Client: The target is assimilatory sulfite reductase, possibly just one domain of it: MVETMTRTNIPEKGAIIQRDMETFSISPHIPGGFVEPAMLRKIADVAEKYGARYVKITGAQRIAIIGIREEALDDAWAEFDDRSKAIGMTIRSIQMCPGTRACKKARQDSPGLGFALDEEFYGKPAPAKFKMGVSGCPNCCSDSWMKDLGFIGTEKGFNAVVGGKGGGTPKPGREIAEGLTAEQAVALARKVIAFYRENGKAPERLGATIERVGFEAFLKAVN
The starting binder is: GKIDLEELVELVLDYASGDDDGFQKLAEKLADQFDEDSEEFEEAFFEVVENFDEYVDENDIDKSKEELREFLERLIKQIFKKHGRESYLNN

Computed backbone of the complex, before any changes:
Amino acid sequence: MVETMTRTNIPEKGAIIQRDMETFSISPHIPGGFVEPAMLRKIADVAEKYGARYVKITGAQRIAIIGIREEALDDAWAEFDDRSKAIGMTIRSIQMCPGTRACKKARQDSPGLGFALDEEFYGKPAPAKFKMGVSGCPNCCSDSWMKDLGFIGTEKGFNAVVGGKGGGTPKPGREIAEGLTAEQAVALARKVIAFYRENGKAPERLGATIERVGFEAFLKAVN
Amino acid sequence: GKIDLEELVELVLDYASGDDDGFQKLAEKLADQFDEDSEEFEEAFFEVVENFDEYVDENDIDKSKEELREFLERLIKQIFKKHGRESYLNN
Repeated sequence: MVETMTRTNIPEKGAIIQRDMETFSISPHIPGGFVEPAMLRKIADVAEKYGARYVKITGAQRIAIIGIREEALDDAWAEFDDRSKAIGMTIRSIQMCPGTRACKKARQDSPGLGFALDEEFYGKPAPAKFKMGVSGCPNCCSDSWMKDLGFIGTEKGFNAVVGGKGGGTPKPGREIAEGLTAEQAVALARKVIAFYRENGKAPERLGATIERVGFEAFLKAVN
Repeated sequence: GKIDLEELVELVLDYASGDDDGFQKLAEKLADQFDEDSEEFEEAFFEVVENFDEYVDENDIDKSKEELREFLERLIKQIFKKHGRESYLNN
């Protein structure tokens, strides 16, 4: 017996419904966009094996495998490790520039902070999606100003900005701290995320939560 | 109550463009027309917003506004049907 199927996102499988209303995309986690050649080959192999329509390098520094049938999702994911599936109301991939590891202009090791944030927060629940970015210098190549929580490297450490977002009506964040060490930046991230979890109302992003609750109250909660 | 599909499409497109100030208050205002069914409307509507936002965020390759609008119309119908609330929609 064939039942009428209604397909929408499958958050527990990290699967995003596509325009055809039949196939999905998945995006294996690539911390900070630092990908090993073997992982690139695996992504290509999975895409070919399951007939994906596209493989797309995304703005989130992941690689989307687009056009996988629902019945193939579990087999496709079996090729990747278990921490790959954050979509929806979660803390997303942390965007990073190469920092002092590969950029002459960098003032700070943005991947060092970024990987620490990724390890602690990626995939954890939040009232709505929560995006972070770590830039190694004021050129801000990771678009830190446009993230819910962004970090920007300077000679003295990382400056922190909150409440940014991109999209069609972008809003830059507001600076709340200067000259943080990586450890202080992670500690600040814990407080910002705790504030958001306590006060946010889905689908409200961090910036809107701060505006509703009040910036002074927010500052007290995170300082 | 019933709501115009084109009106829902416009609200979701506005949200996905990053204009989310007061979004929850507006969604509640729309749900009021459903009285005791207002919570059911909100659940379906918020799922539409979530699904569409995820797609636009990482997967919208074609960028055609007309095709994106058509996708959103199909998505709204699918999600409201999933919730047993397809009758809330005017075509």

Consultant: Every structure and outcome here is a prediction, with no measurement behind it.

Client: The first round puts leucine in place of both Asn59 and Lys63 in the binder. Is predicted binding up, down or flat?

Consultant: Down. Asn59 hydrogen-bonds to the target's Gln18 and Ser25, whereas leucine can only rest against Ser25. Position 63 hardly reaches the target either way, so the lost bonds are the likelier cause.

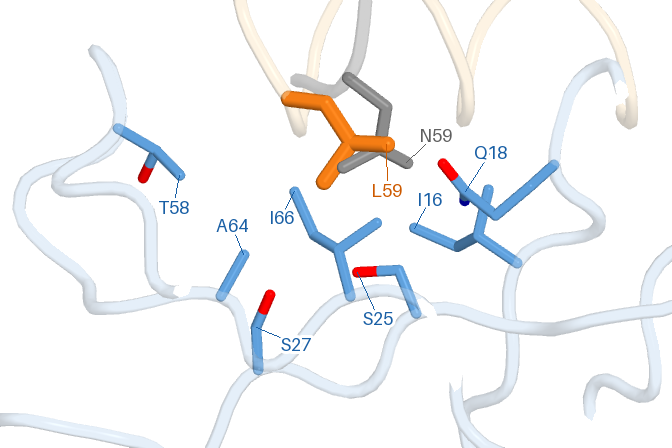
Leucine in place of Asn59 near the target's Gln18 and Ser25, with the old side chain gray, the new one orange and target residues blue. These views use one predicted model apiece and draw its polar contacts as dashes; the description keeps to bonds found in a majority of the models.

Client: Does phenylalanine in place of Lys63, with threonine in place of Glu67, hurt binding?

Consultant: No, predicted binding is essentially unchanged, so the parent stays. Phe63 makes no lasting contact. Thr67 trades a salt bridge with the target's Arg19 for a hydrogen bond involving the backbone, which may compensate.

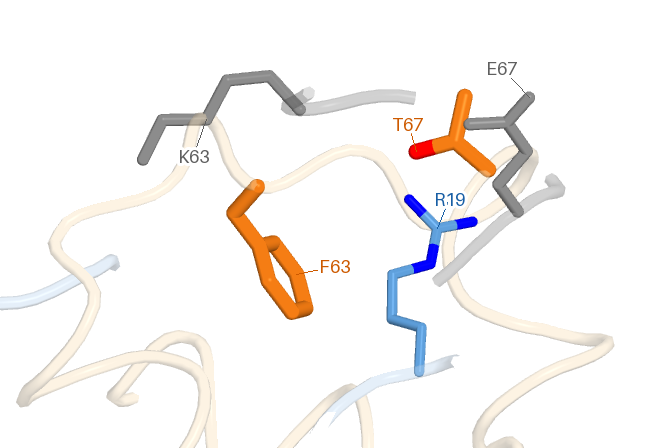
Threonine in place of Glu67 and phenylalanine in place of Lys63, with the target's Arg19.

Client: True or false: tyrosine in place of Glu54, with tryptophan in place of Phe71, would beat the parent.

Consultant: False, it is predicted to fall far behind, with no reliable placement on the target. Glu54 lies against the target's Ile16 and Ile87, hydrogen-bonds to the Gly88 backbone and pairs with Arg92. Tyrosine lacks that charge, and tryptophan may crowd the target's Arg19 and Met21, where Phe71 sits.

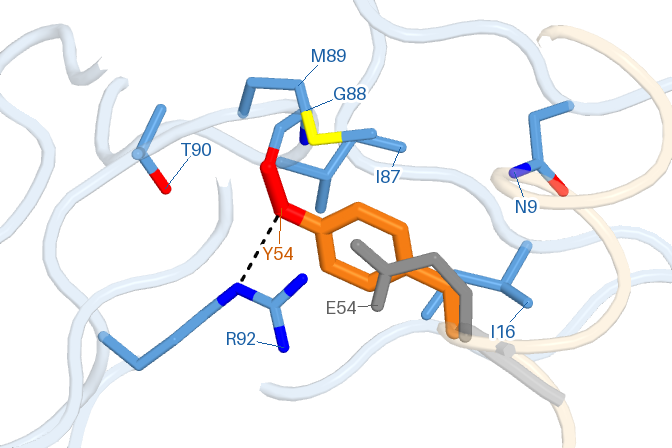
Tyrosine in place of Glu54, with the target's Ile16, Ile87, Gly88 and Arg92.

Client: Which way does binding go with histidine in place of Asn51 and tyrosine in place of Glu58?

Consultant: Sharply down in the prediction, and the binding mode becomes uncertain. Asn51 hydrogen-bonds to the backbone of the target's Asn9, and Glu58 pairs with the target's Arg62. Bulkier rings may suit neither spot.

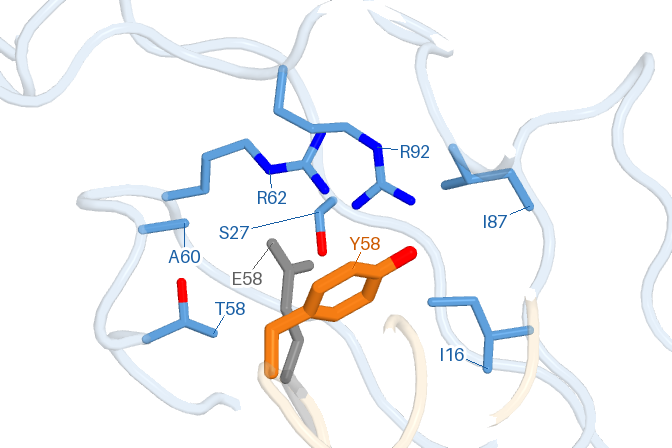
Tyrosine in place of Glu58, overlaid on the parent's pose near the target's Ile16 and Arg62.

Client: Is it harmful to put threonine in place of Tyr55 and tyrosine in place of Asp62?

Consultant: Yes, badly: no dependable complex is predicted. Tyr55 lies against the target's Gln18 and Arg19 and hydrogen-bonds to the latter, which Asp62 also engages through its charge. Both edits probably loosen the hold on that arginine.

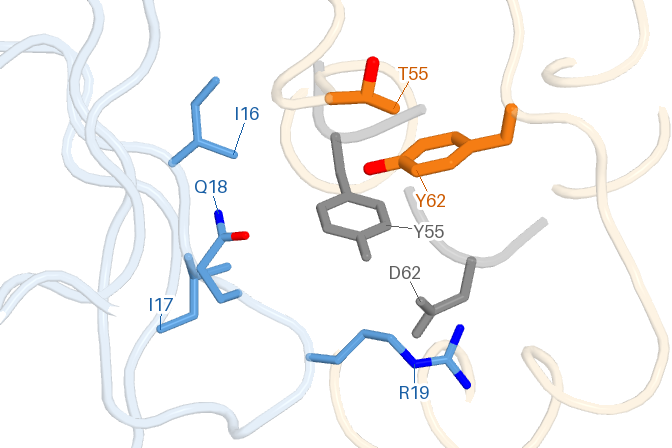
Threonine in place of Tyr55 and tyrosine in place of Asp62, with the target's Gln18 and Arg19.

Client: Would histidine in place of Asn51 outperform the parent if paired with isoleucine in place of Gln78?

Consultant: No, it is expected to do far worse, with no clear pose. Besides altering the contact with the target's Asn9, it replaces a flexible side chain lying on the target's Thr6 and Met21. Two failures make histidine suspect, though it is never tested alone.

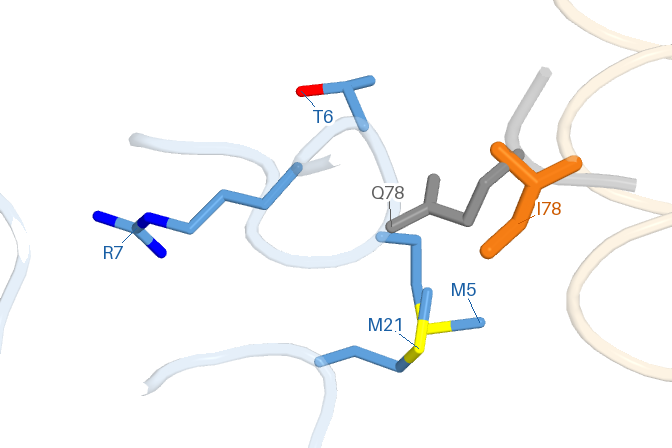
Isoleucine in place of Gln78, with the target's Thr6 and Met21.

Client: Up, down or flat for glutamine in place of both Ser17 and Glu58?

Consultant: Down, as modelled. Gln17 keeps the backbone bonds to the target's Gly168 and Thr169. Gln58 touches the target's Ile16 but reduces the Arg62 salt bridge to a hydrogen bond, while the binder's Asn59 loses the target's Ser25. The missing charge may matter.

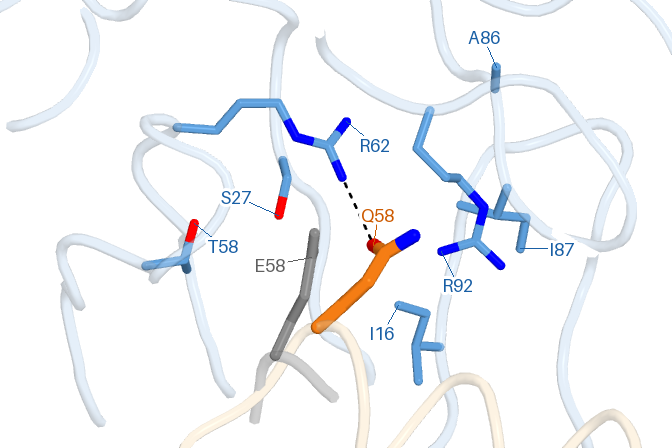
Glutamine in place of Glu58, with the target's Ile16 and Arg62.

Client: Does binding suffer with arginine in place of Glu54 and lysine in place of Leu75?

Consultant: Yes, the prediction is far worse and offers no trustworthy arrangement. Arg54 would bring positive charge to the target's Arg92. Leu75 only grazes the target's Ile17 and Met21, so lysine might instead disturb the binder's own packing.

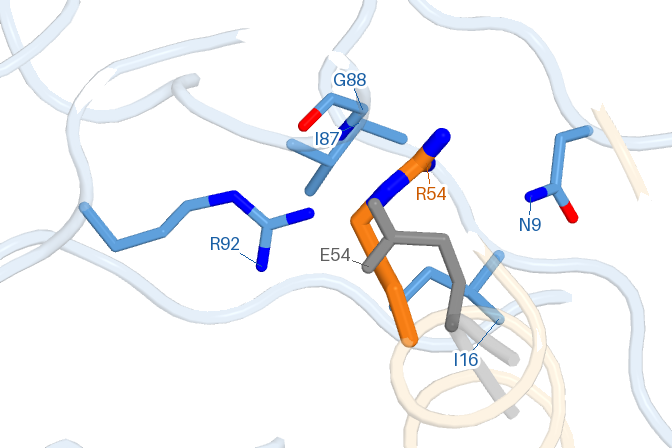
Arginine in place of Glu54, overlaid on the parent's pose near the target's Ile87 and Arg92.

Client: True or false: proline in place of both Tyr55 and Lys63 would beat the parent.

Consultant: False, it is predicted to trail badly, without a settled pose. Lys63 offers little contact to lose, but Tyr55's ring and hydrogen bond at the target's Arg19 go again. Proline may also distort the binder's third helix.

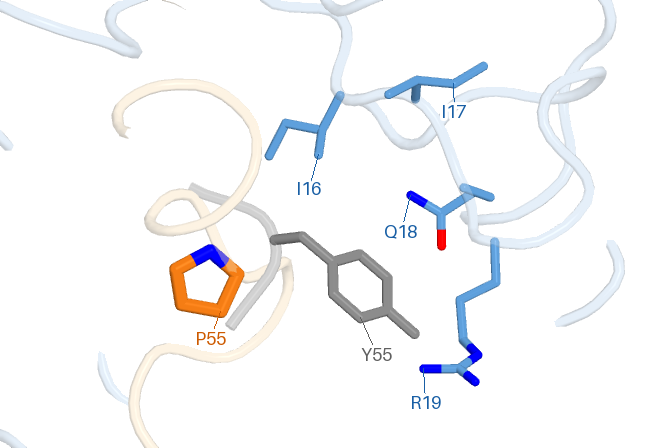
Proline in place of Tyr55, with the target's Gln18 and Arg19.

Client: How does binding move with threonine in place of Asp21 and valine in place of Phe71?

Consultant: Far down, by prediction, and the docking is unresolved. Threonine cannot reproduce Asp21's salt bridge with the target's Lys171, and valine may be too small to cover the target's Arg19 and Met21.

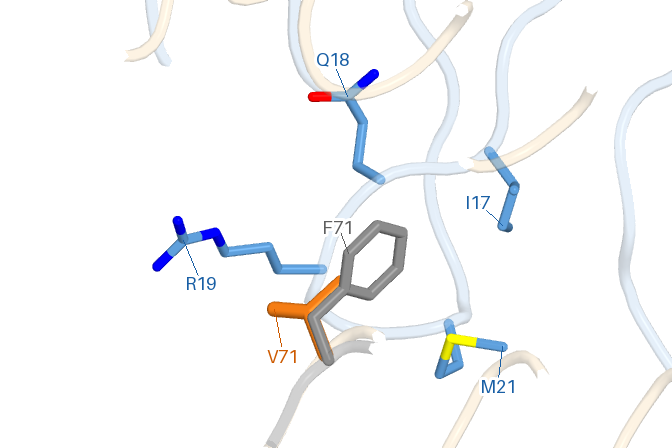
Valine in place of Phe71, overlaid on the parent's pose near the target's Arg19 and Met21.

Client: Does methionine in place of Glu50, with aspartate in place of Glu54, hurt binding?

Consultant: No, it is predicted to help, and this becomes the parent. Glu50 hardly meets the target, while Met50 lies against the target's Pro203, a good nonpolar partner. The shorter Asp54 keeps glutamate's contacts and adds a hydrogen bond to the target's Asn9. The binder's Asp60 also gains contacts with the target's Thr58 and Gly59. Either edit could be responsible.

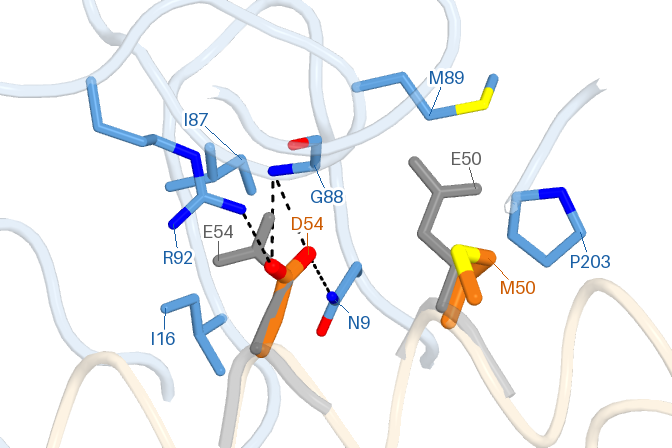
Aspartate in place of Glu54 and methionine in place of Glu50, with the target's Asn9, Arg92 and Pro203.

Client: Would valine in place of Glu58, with asparagine in place of Gln78, outperform this parent?

Consultant: No, it is expected to underperform. Valine still touches the target's Ile16 but forfeits the salt bridges Glu58 now makes with Arg62 and Arg92. Asn78 bonds to the backbone of the target's Arg7 but leaves Met21. Again, losing the acid may be costly.

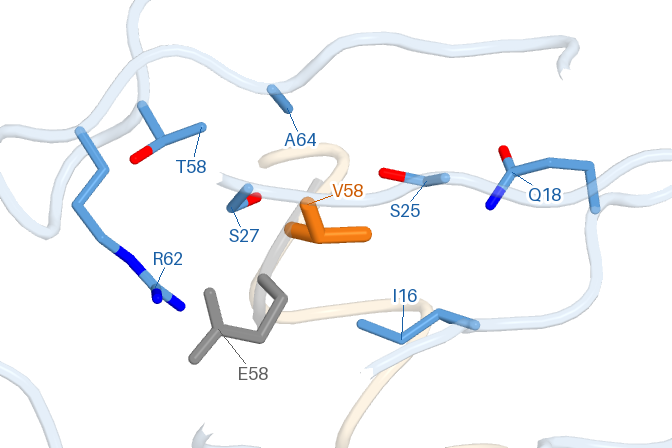
Valine in place of Glu58, with the target's Ile16 and Arg62.

Client: Up, down or flat for alanine in place of Ser17 and phenylalanine in place of Gln24?

Consultant: Flat in the prediction, so neither is kept. Ala17 makes backbone bonds to the target's Gly168 and Thr169, which Ser17 only brushes in this parent. Phe24 spreads over the target's Lys201, Pro203 and Glu204, where Gln24 just skims Ala202. The contacts don't explain the tie.

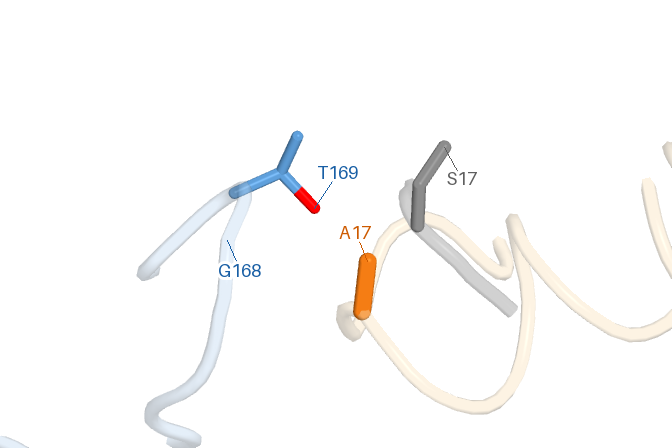
Alanine in place of Ser17, with the target's Gly168 and Thr169.

Client: Is binding harmed by methionine in place of Asp54 and tryptophan in place of Asn59?

Consultant: Yes, severely, in a prediction that yields no convincing complex. Methionine cannot pair with the target's Arg92, and tryptophan is probably too bulky to mimic Asn59's bonds to the target's Gln18 and Ser25.

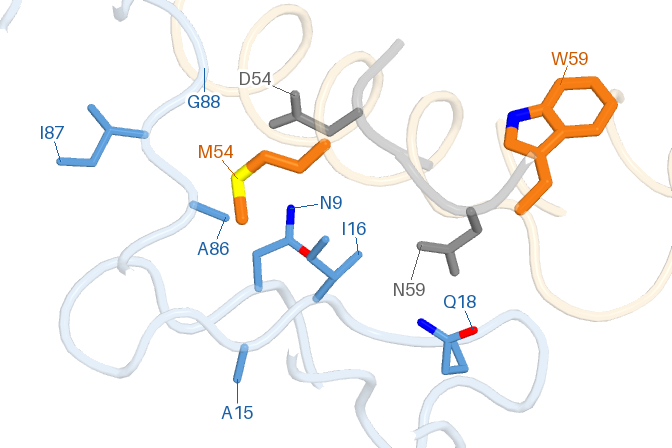
Methionine in place of Asp54 and tryptophan in place of Asn59, with the target's Asn9, Gln18 and Ile87.

Client: True or false: asparagine in place of Asp53, with threonine in place of Ile79, would beat the parent.

Consultant: False, it is predicted to be far worse, with its placement in doubt. Asparagine keeps Asp53's shape but lacks the charge that pairs with the target's Lys129. Threonine offers the target's Thr8 less nonpolar surface than Ile79 does. Either loss could matter.

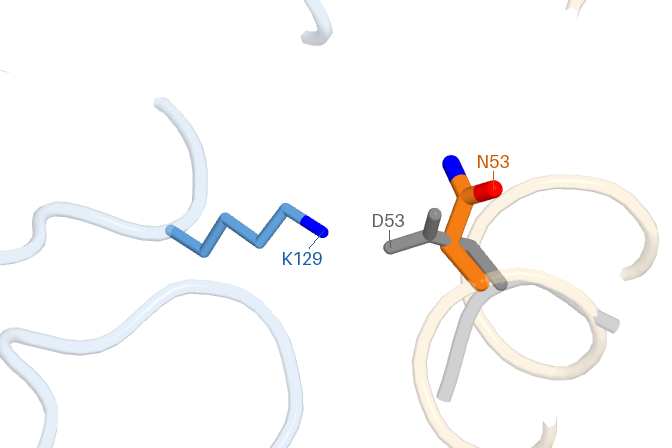
Asparagine in place of Asp53, with the target's Lys129.

Client: Which way with glutamine in place of Glu67 and leucine in place of Ile79?

Consultant: Steeply down, as computed. Gln67 all but lets go of the target's Arg19, while Leu79 still meets the target's Thr8. Farther off, the binder's Gly18 and Asp21 lose the target's Thr169 and Lys171, respectively. Threonine at 67 was tolerated, so lost charge alone doesn't explain this.

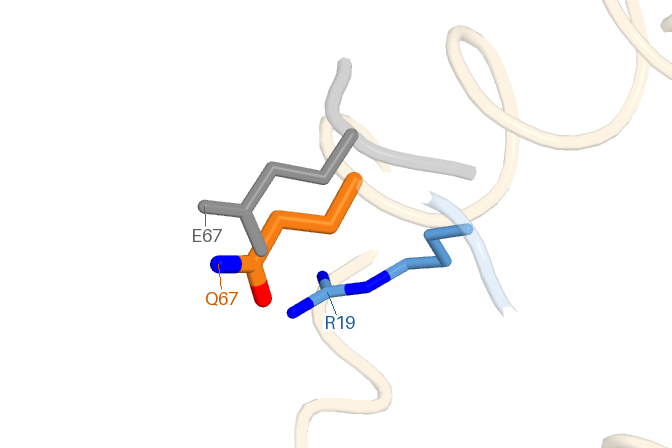
Glutamine in place of Glu67, with the target's Arg19.

Client: Does glutamate in place of Asp57, with glycine in place of Asp60, hurt binding?

Consultant: No, it is predicted to help greatly, making this the new parent. Glu57 keeps the salt bridges to the target's Arg92, Lys129 and Lys131, while Gly60 gives up contacts with the target's Lys56, Thr58 and Gly59. The binder's Glu58 now reaches the target's Ser25 and Ala64, and its Val49 meets Pro203. A longer acid and a more flexible loop may let the helix seat better, but their effects cannot be separated.

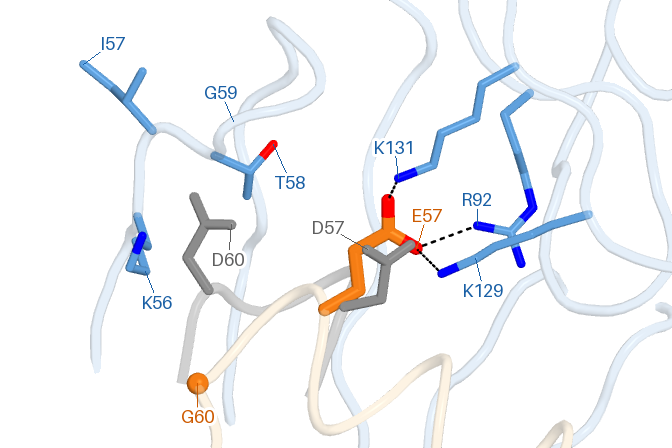
Glutamate in place of Asp57 and glycine in place of Asp60, with the target's Lys56, Arg92, Lys129 and Lys131.

Client: Would tryptophan in place of both Asp54 and Glu57 outperform that parent?

Consultant: No, it is expected to do far worse, with no credible pose. Both acids pair with the target's Arg92, and Glu57 also holds Lys129 and Lys131. Large neutral rings remove those charge pairs and probably crowd the site.

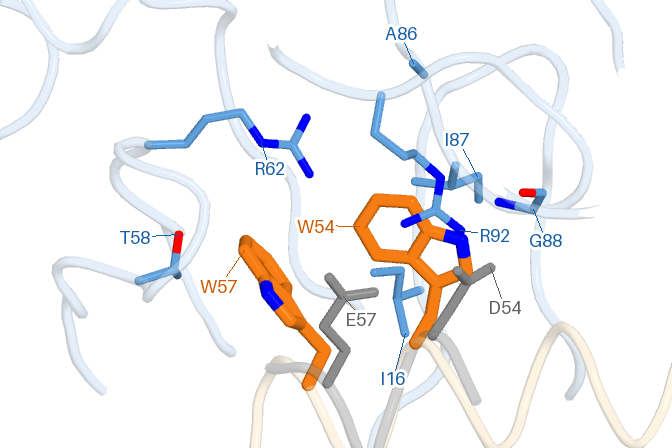
Tryptophan in place of Asp54 and Glu57, overlaid on the parent's pose near the target's Ile87 and Arg92.

Client: Which design is best overall?

Consultant: The one carrying Met50, Asp54, Glu57 and Gly60, predicted to bind far better than the start, with a confidently modelled interface: GKIDLEELVELVLDYASGDDDGFQKLAEKLADQFDEDSEEFEEAFFEVVMNFDDYVEENGIDKSKEELREFLERLIKQIFKKHGRESYLNN

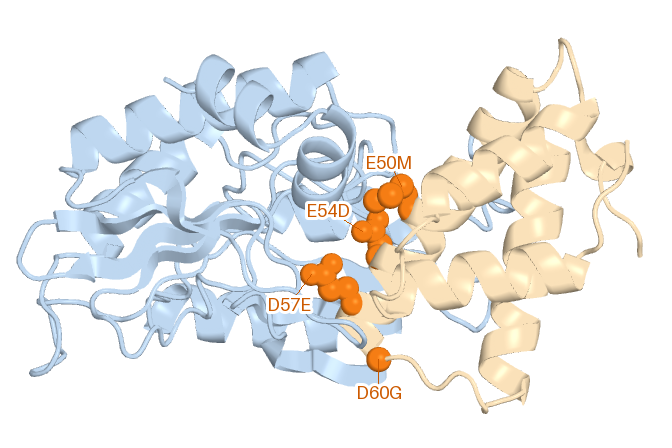
The final complex, with the target pale blue, the binder pale orange and side chains that differ from the start as orange spheres.

Client: What does this target want from a binder?

Consultant: The predictions favor acids along the binder's third helix, at 53, 54 and 57, facing the target's Arg92, Lys129 and Lys131. Aspartate at 54, glutamate at 57 and 58, and glycine at 60 make the best combination seen. They also favor asparagines at 51 and 59 for hydrogen bonding, Tyr55 and Phe71 around the target's Arg19, and Asp21 opposite its Lys171. Nonpolar side chains suit the target's Pro203, which the binder's Phe23, Phe46 and Val49 cover, while Met50 ends up against the target's Gly88 and Met89.

Avoid removing the helix's acids, putting rings at 51, 54 or 57, shrinking Tyr55, or resizing Phe71. Every edit came with a partner, so these single-position preferences remain inferences.